The target is a bacterial ferredoxin: MTEQKWQITVDREQCLGSGMCVGMAPEHFTLVDGRSSPIADTVAPDEFVVDAAESCPIEAIRVLAADTGEVIAPGP

The starting binder is an antibody Fv: VH: QVQLQESGPGLVKPSQTLSLTCSFSGFSLSNRRAVAGWIRQPSGKGLEWLAHIFQEDTKYYNPSLKSRLTISKDTSKNQVSLKITSVTAADTAVYFCAHLNPKKQALDYWGQGTLVTVSS VL: DIQMTQSTSSLSASVGDRVTITCRASQSTNAPVNWYQQKPGKAVKLLIYYDDKLYSGVPSRFSGSGSGTDYTLTISSLQQEDFATYFCQQTLQILWTFGQGTKLEIK

The predicted pose of the binder on its target:
Amino acid sequence: MTEQKWQITVDREQCLGSGMCVGMAPEHFTLVDGRSSPIADTVAPDEFVVDAAESCPIEAIRVLAADTGEVIAPGP
Amino acid sequence: QVQLQESGPGLVKPSQTLSLTCSFSGFSLSNRRAVAGWIRQPSGKGLEWLAHIFQEDTKYYNPSLKSRLTISKDTSKNQVSLKITSVTAADTAVYFCAHLNPKKQALDYWGQGTLVTVSS
Amino acid sequence: DIQMTQSTSSLSASVGDRVTITCRASQSTNAPVNWYQQKPGKAVKLLIYYDDKLYSGVPSRFSGSGSGTDYTLTISSLQQEDFATYFCQQTLQILWTFGQGTKLEIK
């Protein structure tokens, strides 16, 4: 069975601390000092992680395929 | 098109629990990106945010009121509800439900509001 | 916590006037400011989000600007239907804070 992993990065300098990513994907994001932070940097694929990244108003959250570096979210 | 309609008791006595319901049409609360909330406005005063609920059931509350507020949803009825316990005259207001657009971080659809009066 | 202050509670103007409504945040942040329009008995409308972005369907005579602590909503040529109460709003660290509102009245 092939295990696919995604890598989550957050640009904390651009994060506004609105709580949208934490609210949409509470198992994957938390607020640290008022800014969004991934709970784990590498995760199994999860649509809520994509939703959080695509709902970030300044695209501060990026999700990459861990094996290829392909951008999973935000999409175009 | 998205429409929201508040339903409430009109009149509530002090110390009782105020219960409000918001019915959505044109938008499903089963949507993974669904976010809904409640705002109130006392007569002649400004708007006060009360709570939001996300599809994942994450809830945020106004910290000054948090101990008295409960927000919930019923996706099968496409409804969001708010309860406020131990009401006083200070809870007399028009209560609005609204949809929060996460990408815009803004309340893009509102109901027309329902007046709740707390009086002996 | 952010406090949003609209120091003018009521403003009188005539149709065709250029109107500016101001909103001050208690501290400087990068958090966006939104503007809403309220008329009695009607649903509240979003006008401007993210400081200066016009919401779909809102007339282009509305614009937003500002930075730091000082934000404005401008109506370039006031119309009969623009008499309403206007609220600014900001979200920081999960808190949704509204200004007190500015009522725009016919002179």
């Amino acid at each position: 069975m092939t295990e696919q992993k995604w890598q989550i990065t957050v640009d904390r300098e651009q994060c506004l601390g609105s709580g949208m990513c934490v609210g949409m994907a509470p198992e994957h994001f938390t607020l640290v000092d008022g800014r969004s932070s991934p709970i784990a940097d590498t995760v199994a694929p999860d649509e809520f992680v994509v939703d959080a990244a695509e709902s970030c108003p300044i695209e501060a959250i990026r999700v990459l395929a861990a094996d290829t570096g392909e951008v999973i979210a935000p999409g175009p | 098109q998205v429409q929201l309609q508040e339903s409430g008791p009109g009149l509530v006595k002090p110390s009782q629990t105020l219960s409000l319901t918001c019915s959505f049409s044109g938008f499903s609360l089963s949507n993974r990106r669904a976010v809904a909330g409640w705002i109130r406005q006392p007569s002649g005063k400004g708007l006060e945010w009360l709570a939001h609920i996300f599809q994942e059931d994450t809830k945020y509350y106004n910290p000054s009121l948090k101990s008295r507020l409960t927000i919930s949803k019923d996706t099968s009825k496409n409804q969001v509800s708010l309860k406020i316990t131990s009401v006083t005259a200070a809870d007399t207001a028009v209560y609005f439900c609204a949809h929060l657009n996460p990408k815009k971080q803004a309340l893009d659809y509102w109901g027309q509001g329902t007046l709740v009066t707390v009086s002996s | 916590d952010i406090q949003m202050t609209q120091s003018t509670s009521s403003l009188s103007a005539s149709v065709g006037d250029r109107v500016t409504i101001t909103c001050r945040a208690s501290q400087s942040t990068n958090a966006p400011v939104n503007w809403y329009q309220q008329k009695p008995g009607k649903a509240v409308k979003l006008l401007i989000y993210y400081d200066d972005k016009l919401y779909s369907g809102v007339p282009s005579r509305f614009s937003g600007s500002g930075s730091g602590t000082d934000y404005t909503l401008t109506i370039s040529s006031l119309q009969q239907e623009d008499f309403a109460t206007y609220f600014c709003q900001q979200t920081l660290q999960i808190l949704w804070t509204f200004g007190q509102g500015t009522k725009l009245e016919i002179k």

The site combines an acidic helical face (target E47, D51 and E54), a largely nonpolar patch (target M20, G23, M24, P26 and F48) and a loop running from target L16 to G19. Heavy R32 and R33 in CDR-H1 meet the acids, CDR-H2 and CDR-H3 cover the patch, and the light chain lies against the loop. Binder residues are marked heavy or light, and numbering is sequential along each chain. Nothing is measured in the lab: the structures are predicted, and each effect is judged by how the model scores the interface. The template is the best design so far, initially the starting one.

In round 1, heavy R33Y weakens the modelled interaction. The arginine lies against target M24 and forms salt bridges with target D51 and E54. The variant cannot be placed reliably, so the lost charge pairing is only a likely cause.

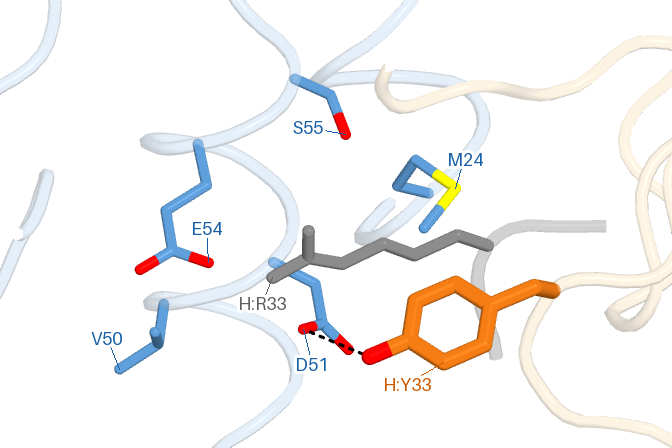
Heavy R33Y near target M24, D51 and E54, with the old side chain gray, the new one orange and target residues blue. In every panel, a dashed line is a polar contact in that particular model; the text goes by what most predictions agree on, which may be fewer bonds.

Round 2, light L92V, scores level with the template, which is retained. Leucine only grazes target L16 and G17, and valine grazes G17 alone, so there is little contact to lose.

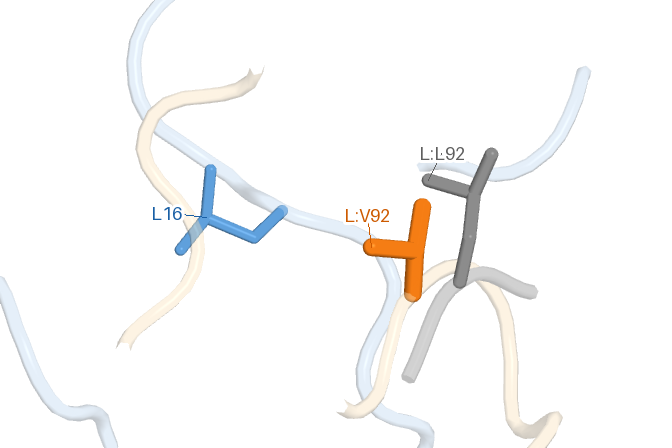
Light L92V beside target L16.

Heavy Q105D, in round 3, leaves the modelled interaction about the same and is not kept. Glutamine hydrogen-bonds to target S18 and rests on P57, whereas aspartate just reaches target S18 and M20. Heavy E56 also loses its contact with target P26, and heavy T58 its hydrogen bond to target G23, at no evident net cost.

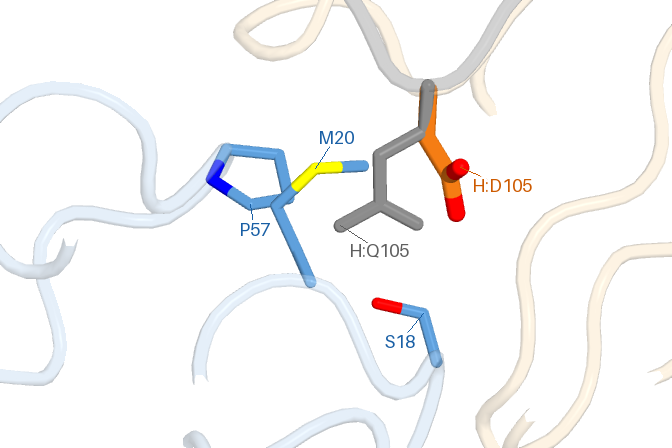
Heavy Q105D with target S18, M20 and P57.

Round 4 tests heavy E56F + heavy T58Q, which scores on a par with the template and is set aside. Phenylalanine covers target P26 and F48, as glutamate does. Glutamine trades threonine's hydrogen bond to the target G23 backbone for added contact with target P26. The changes may each be neutral or may cancel.

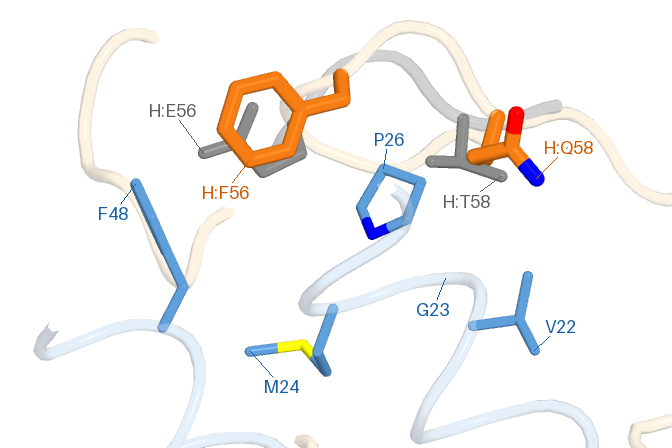
Heavy E56F + heavy T58Q with target G23, P26 and F48.

With heavy Q105M + light I94R in round 5, the score is essentially unchanged, and the template stands. Methionine lies against target S18 and P57 without glutamine's hydrogen bond, and the arginine, like the isoleucine before it, only skims the target loop. Heavy P102 gains contact with target S55, while heavy K103 loses its hydrogen bond to the target E54 backbone.

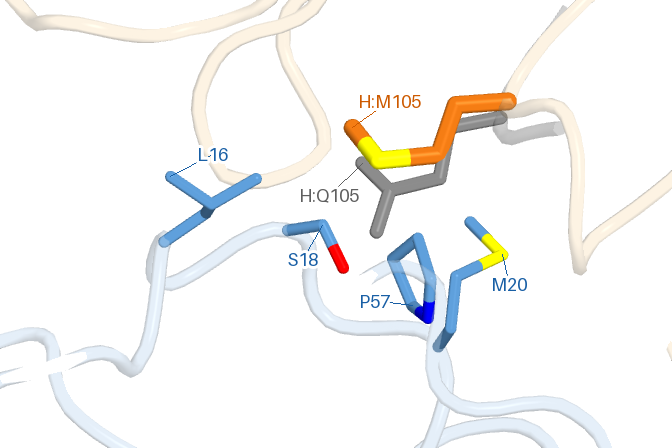
Heavy Q105M with target S18, M20 and P57.

Round 6, heavy R33N, scores below the template. Asparagine is polar but short and neutral, and cannot reproduce the salt bridges to target D51 and E54. The model gives no dependable placement, but together with the tyrosine result this suggests a need for a long, positive side chain.

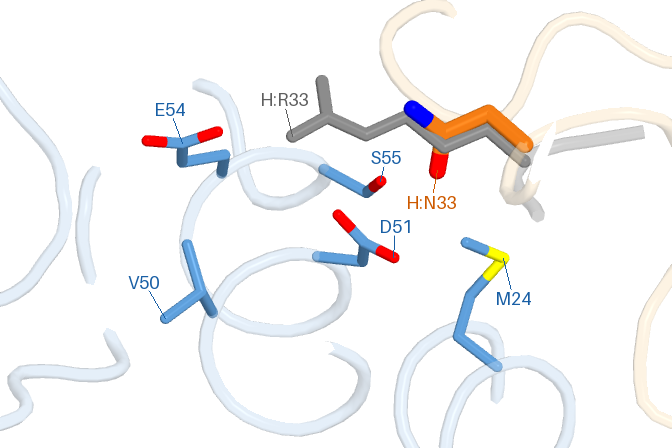
Heavy R33N near target M24, D51 and E54.

Round 7 introduces light L92D + light I94N, and the modelled interaction gets stronger. Light D92 remains at the fringe of the interface. Where isoleucine hardly meets the loop, light N94 makes a backbone-to-backbone hydrogen bond with target S18, and sits against target G19 with a hydrogen bond to its backbone. Light A31 also gains a backbone pairing with target L16 and contact with S18. Glycine leaves the main chain accessible, which plausibly suits a small polar partner, although neither change is tested alone. Both enter the template.

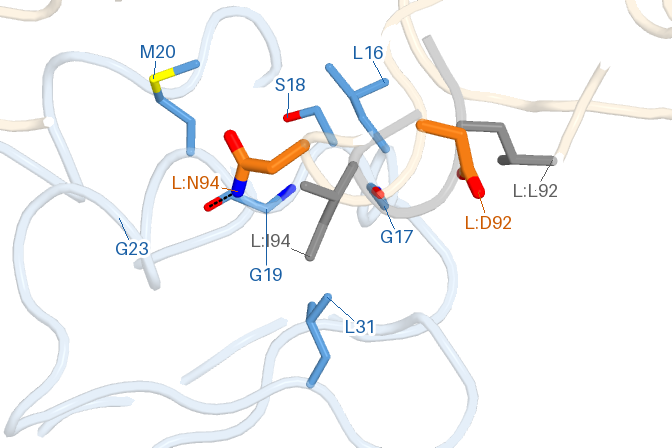
Light L92D + light I94N along target L16, G17, S18 and G19.

In round 8, heavy Q105T + light Y50N scores above the template, and both changes are carried forward. Threonine keeps the contact that glutamine now has with target M20 but gives up those with S18 and P57. Tyrosine's packing against target L16, P57 and I58 shrinks to a faint touch of asparagine on L16. Heavy R33 stays against target E54 but loses that salt bridge. These contacts, mostly losses, do not explain the gain.

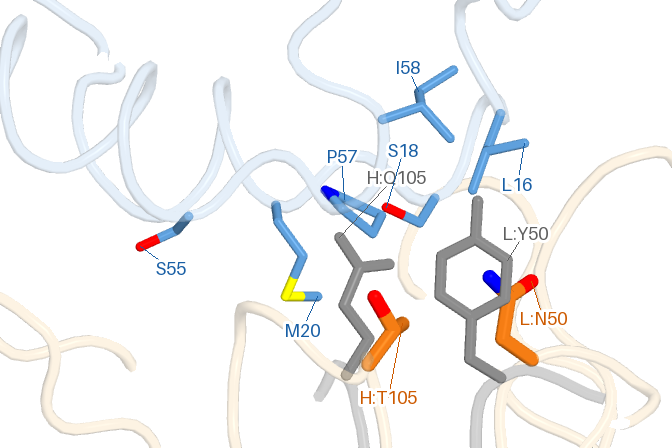
Heavy Q105T + light Y50N with target L16, S18, M20, P57 and I58.

Heavy K103P + light N94Y, in round 9, makes the modelled interaction much weaker. In the template, the lysine hydrogen-bonds to the backbone of target E54 and C56, and the asparagine to that of target S18 and G19. Proline cannot donate a hydrogen bond, and tyrosine may crowd the loop. Either could be responsible, and there is no reliable structure of the variant to consult.

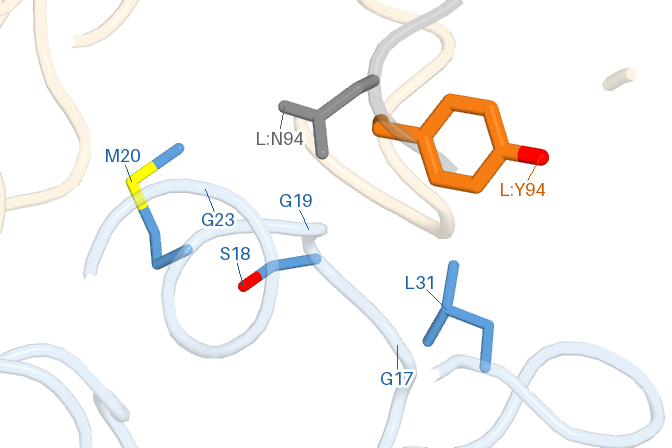
Light N94Y with target G17, S18 and G19.

Round 10 tests heavy R32F, which scores below the template. Arginine lies along target F48 and forms salt bridges with E47 and D51, while phenylalanine offers only packing against target M24 and D51. Neighbouring heavy R33 also exchanges its bridge to target D51 for one to E54. The acidic face is probably less well compensated.

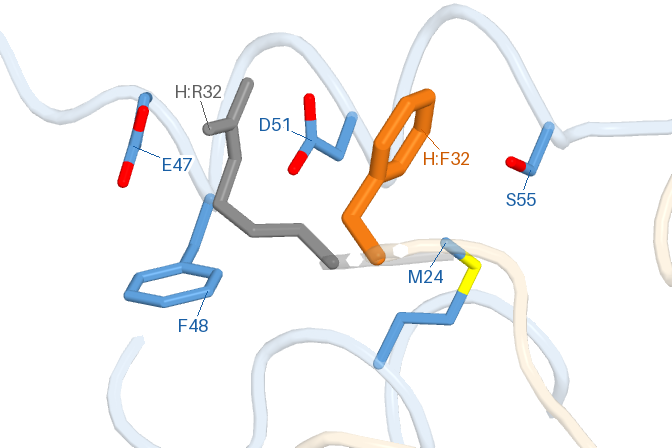
Heavy R32F with target M24, E47, F48 and D51.

With heavy T105S in round 11, the modelled interaction gets weaker. Serine gains a hydrogen bond to target S18 but loses threonine's packing against target M20. Threonine's extra methyl group appears to be worth more here than the polar contact.

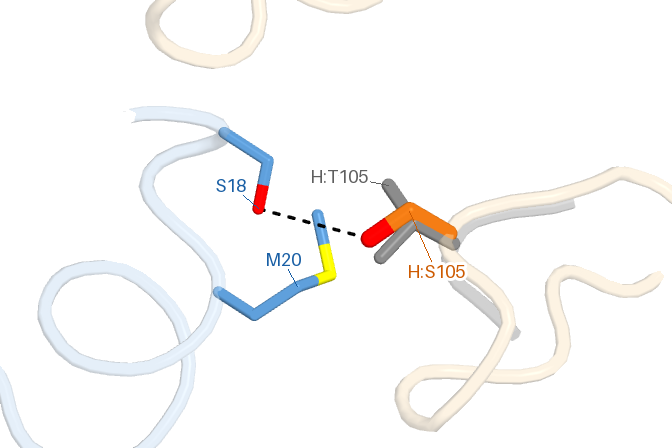
Heavy T105S with target S18 and M20.

Round 12, heavy T105A, also scores below the template. Alanine scarcely reaches target M20. Both smaller replacements loosen this contact, which supports the inference that threonine's branched shape fits the methionine.

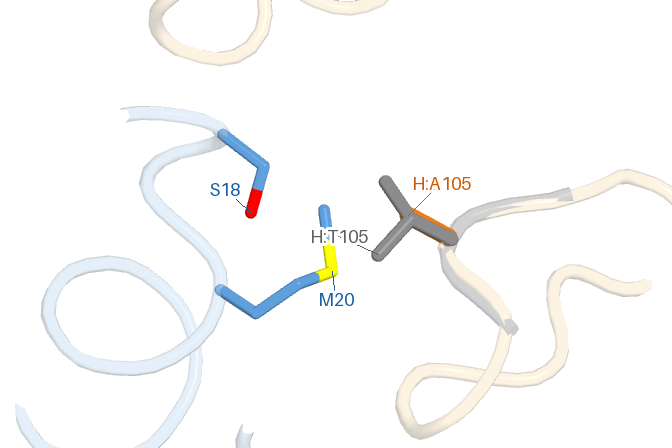
Heavy T105A with target S18 and M20.

In round 13, heavy F54L + light Q93L scores far below the template. The template's phenylalanine spans target M20, G23 and M24, while its glutamine pairs backbones with target G17 and S18 and rests on target L31. Leucine may cover the methionine-rich surface less well than a flat ring does, but the variant's placement is uncertain and the two effects cannot be separated.

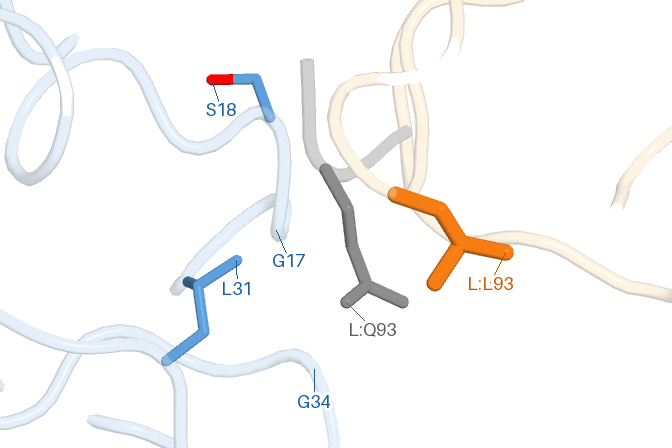
Light Q93L, laid onto the earlier design's pose, with target G17, S18 and L31.

Round 14 introduces heavy E56K, and the modelled interaction gets much stronger. Glutamate holds a negative charge close to target E27. Lysine turns that likely repulsion into a salt bridge while preserving the packing against target P26 and F48. Elsewhere, heavy R33 regains its bridge to target E54, heavy Q55 meets target F48, and light N30 returns to target L16. Neutral phenylalanine brings no gain as part of round 4, so the positive charge itself probably matters. The change joins the template.

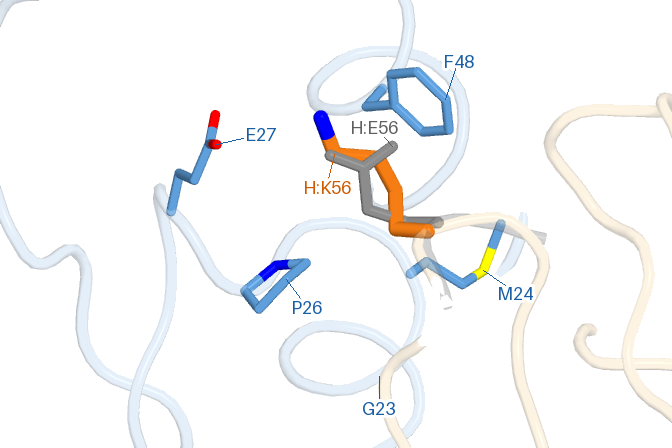
Heavy E56K with target P26, E27 and F48.

Heavy R32V + light Q93V, in round 15, scores far below the new template. Light V93 retains the backbone bond to target G17 and the contact with target L31. Heavy V32 still touches target E47, F48 and D51 but forms no salt bridges, and heavy R33 loses its bridge to target E54. Lost charge pairing is the more visible explanation, though either change may contribute.

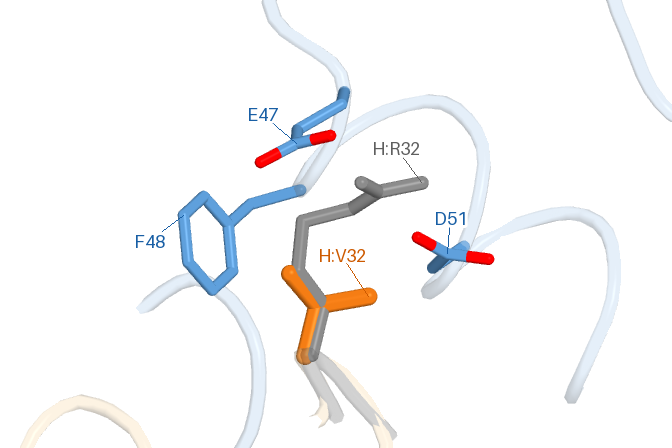
Heavy R32V with target E47, F48 and D51.

Round 16, light N30Y, makes no appreciable difference to the score and is not adopted. Asparagine rests against target L16, whereas tyrosine only brushes target L16 and R35, suggesting a tolerant edge position.

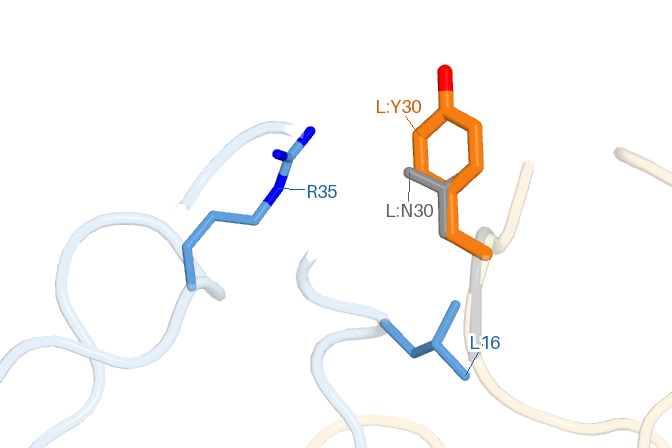
Light N30Y with target L16 and R35.

In round 17, heavy R32F + light Q93N greatly weakens the modelled interaction. Asparagine keeps glutamine's contacts with target G17 and L31. Phenylalanine lies on target E47, F48 and D51 without arginine's salt bridges, while heavy R33 leaves target M24 and light N30 leaves target L16. The drop exceeds that for heavy R32F alone, but the template also differs, so the extra loss cannot be assigned to light Q93N.

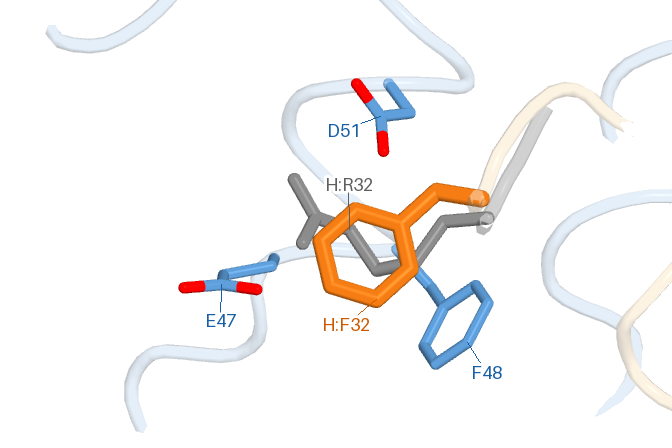
Heavy R32F with target E47, F48 and D51.

Round 18 tests heavy K103Y, which scores below the template. Tyrosine sits against target E54 and S55 but lacks lysine's hydrogen bonds to the backbone of target E54 and C56, as well as its contact with P57. Heavy R33 again loses its bridge to target E54. A flexible, positive donor seems better suited to these backbone carbonyls than a ring.

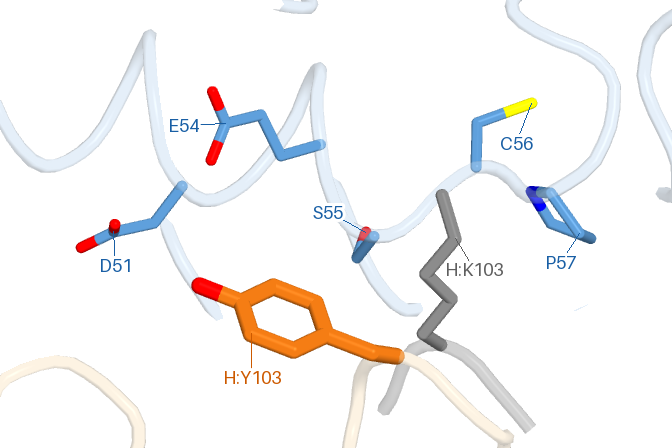
Heavy K103Y with target E54, S55, C56 and P57.

The best design of the series carries heavy E56K + heavy Q105T + light Y50N + light L92D + light I94N. It scores far above the start, and its interface is predicted with confidence.

Its sequence is: VH: QVQLQESGPGLVKPSQTLSLTCSFSGFSLSNRRAVAGWIRQPSGKGLEWLAHIFQKDTKYYNPSLKSRLTISKDTSKNQVSLKITSVTAADTAVYFCAHLNPKKTALDYWGQGTLVTVSS VL: DIQMTQSTSSLSASVGDRVTITCRASQSTNAPVNWYQQKPGKAVKLLIYNDDKLYSGVPSRFSGSGSGTDYTLTISSLQQEDFATYFCQQTDQNLWTFGQGTKLEIK

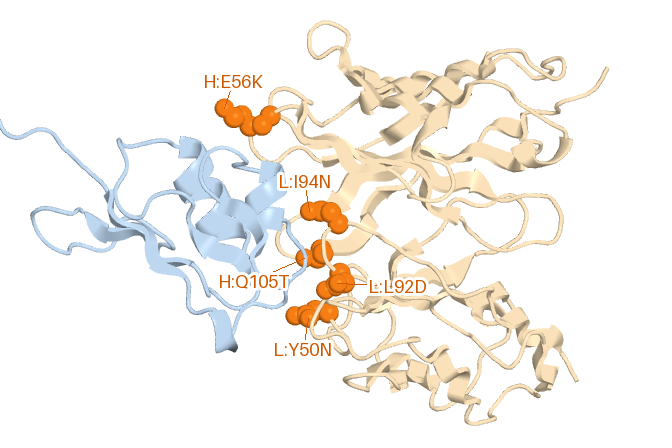
The final complex, with the target pale blue, the binder pale orange and side chains that differ from the start as orange spheres.

The predictions favor long, positive side chains facing this target's acids: arginine at heavy 32 for target E47 and D51, arginine at heavy 33 for target D51 and E54, and lysine at heavy 56 for target E27. Lysine at heavy 103 adds hydrogen bonds to the backbone of target E54 and C56. The methionine patch appears to want close nonpolar contact, supplied by heavy F54, L100 and P102, with threonine preferred over serine or alanine at heavy 105. The target loop from L16 to G19 is held largely through its backbone, by light A31, Q93 and N94, although the evidence for side chains at light 93 and 94, as at heavy 54, comes only from paired changes.

The predictions argue against neutral replacements for the CDR-H1 arginines, an acid next to target E27, tyrosine at heavy 103, and the pairs heavy K103P + light N94Y and heavy F54L + light Q93L. Peripheral swaps such as light N30Y and light L92V are expected to do little.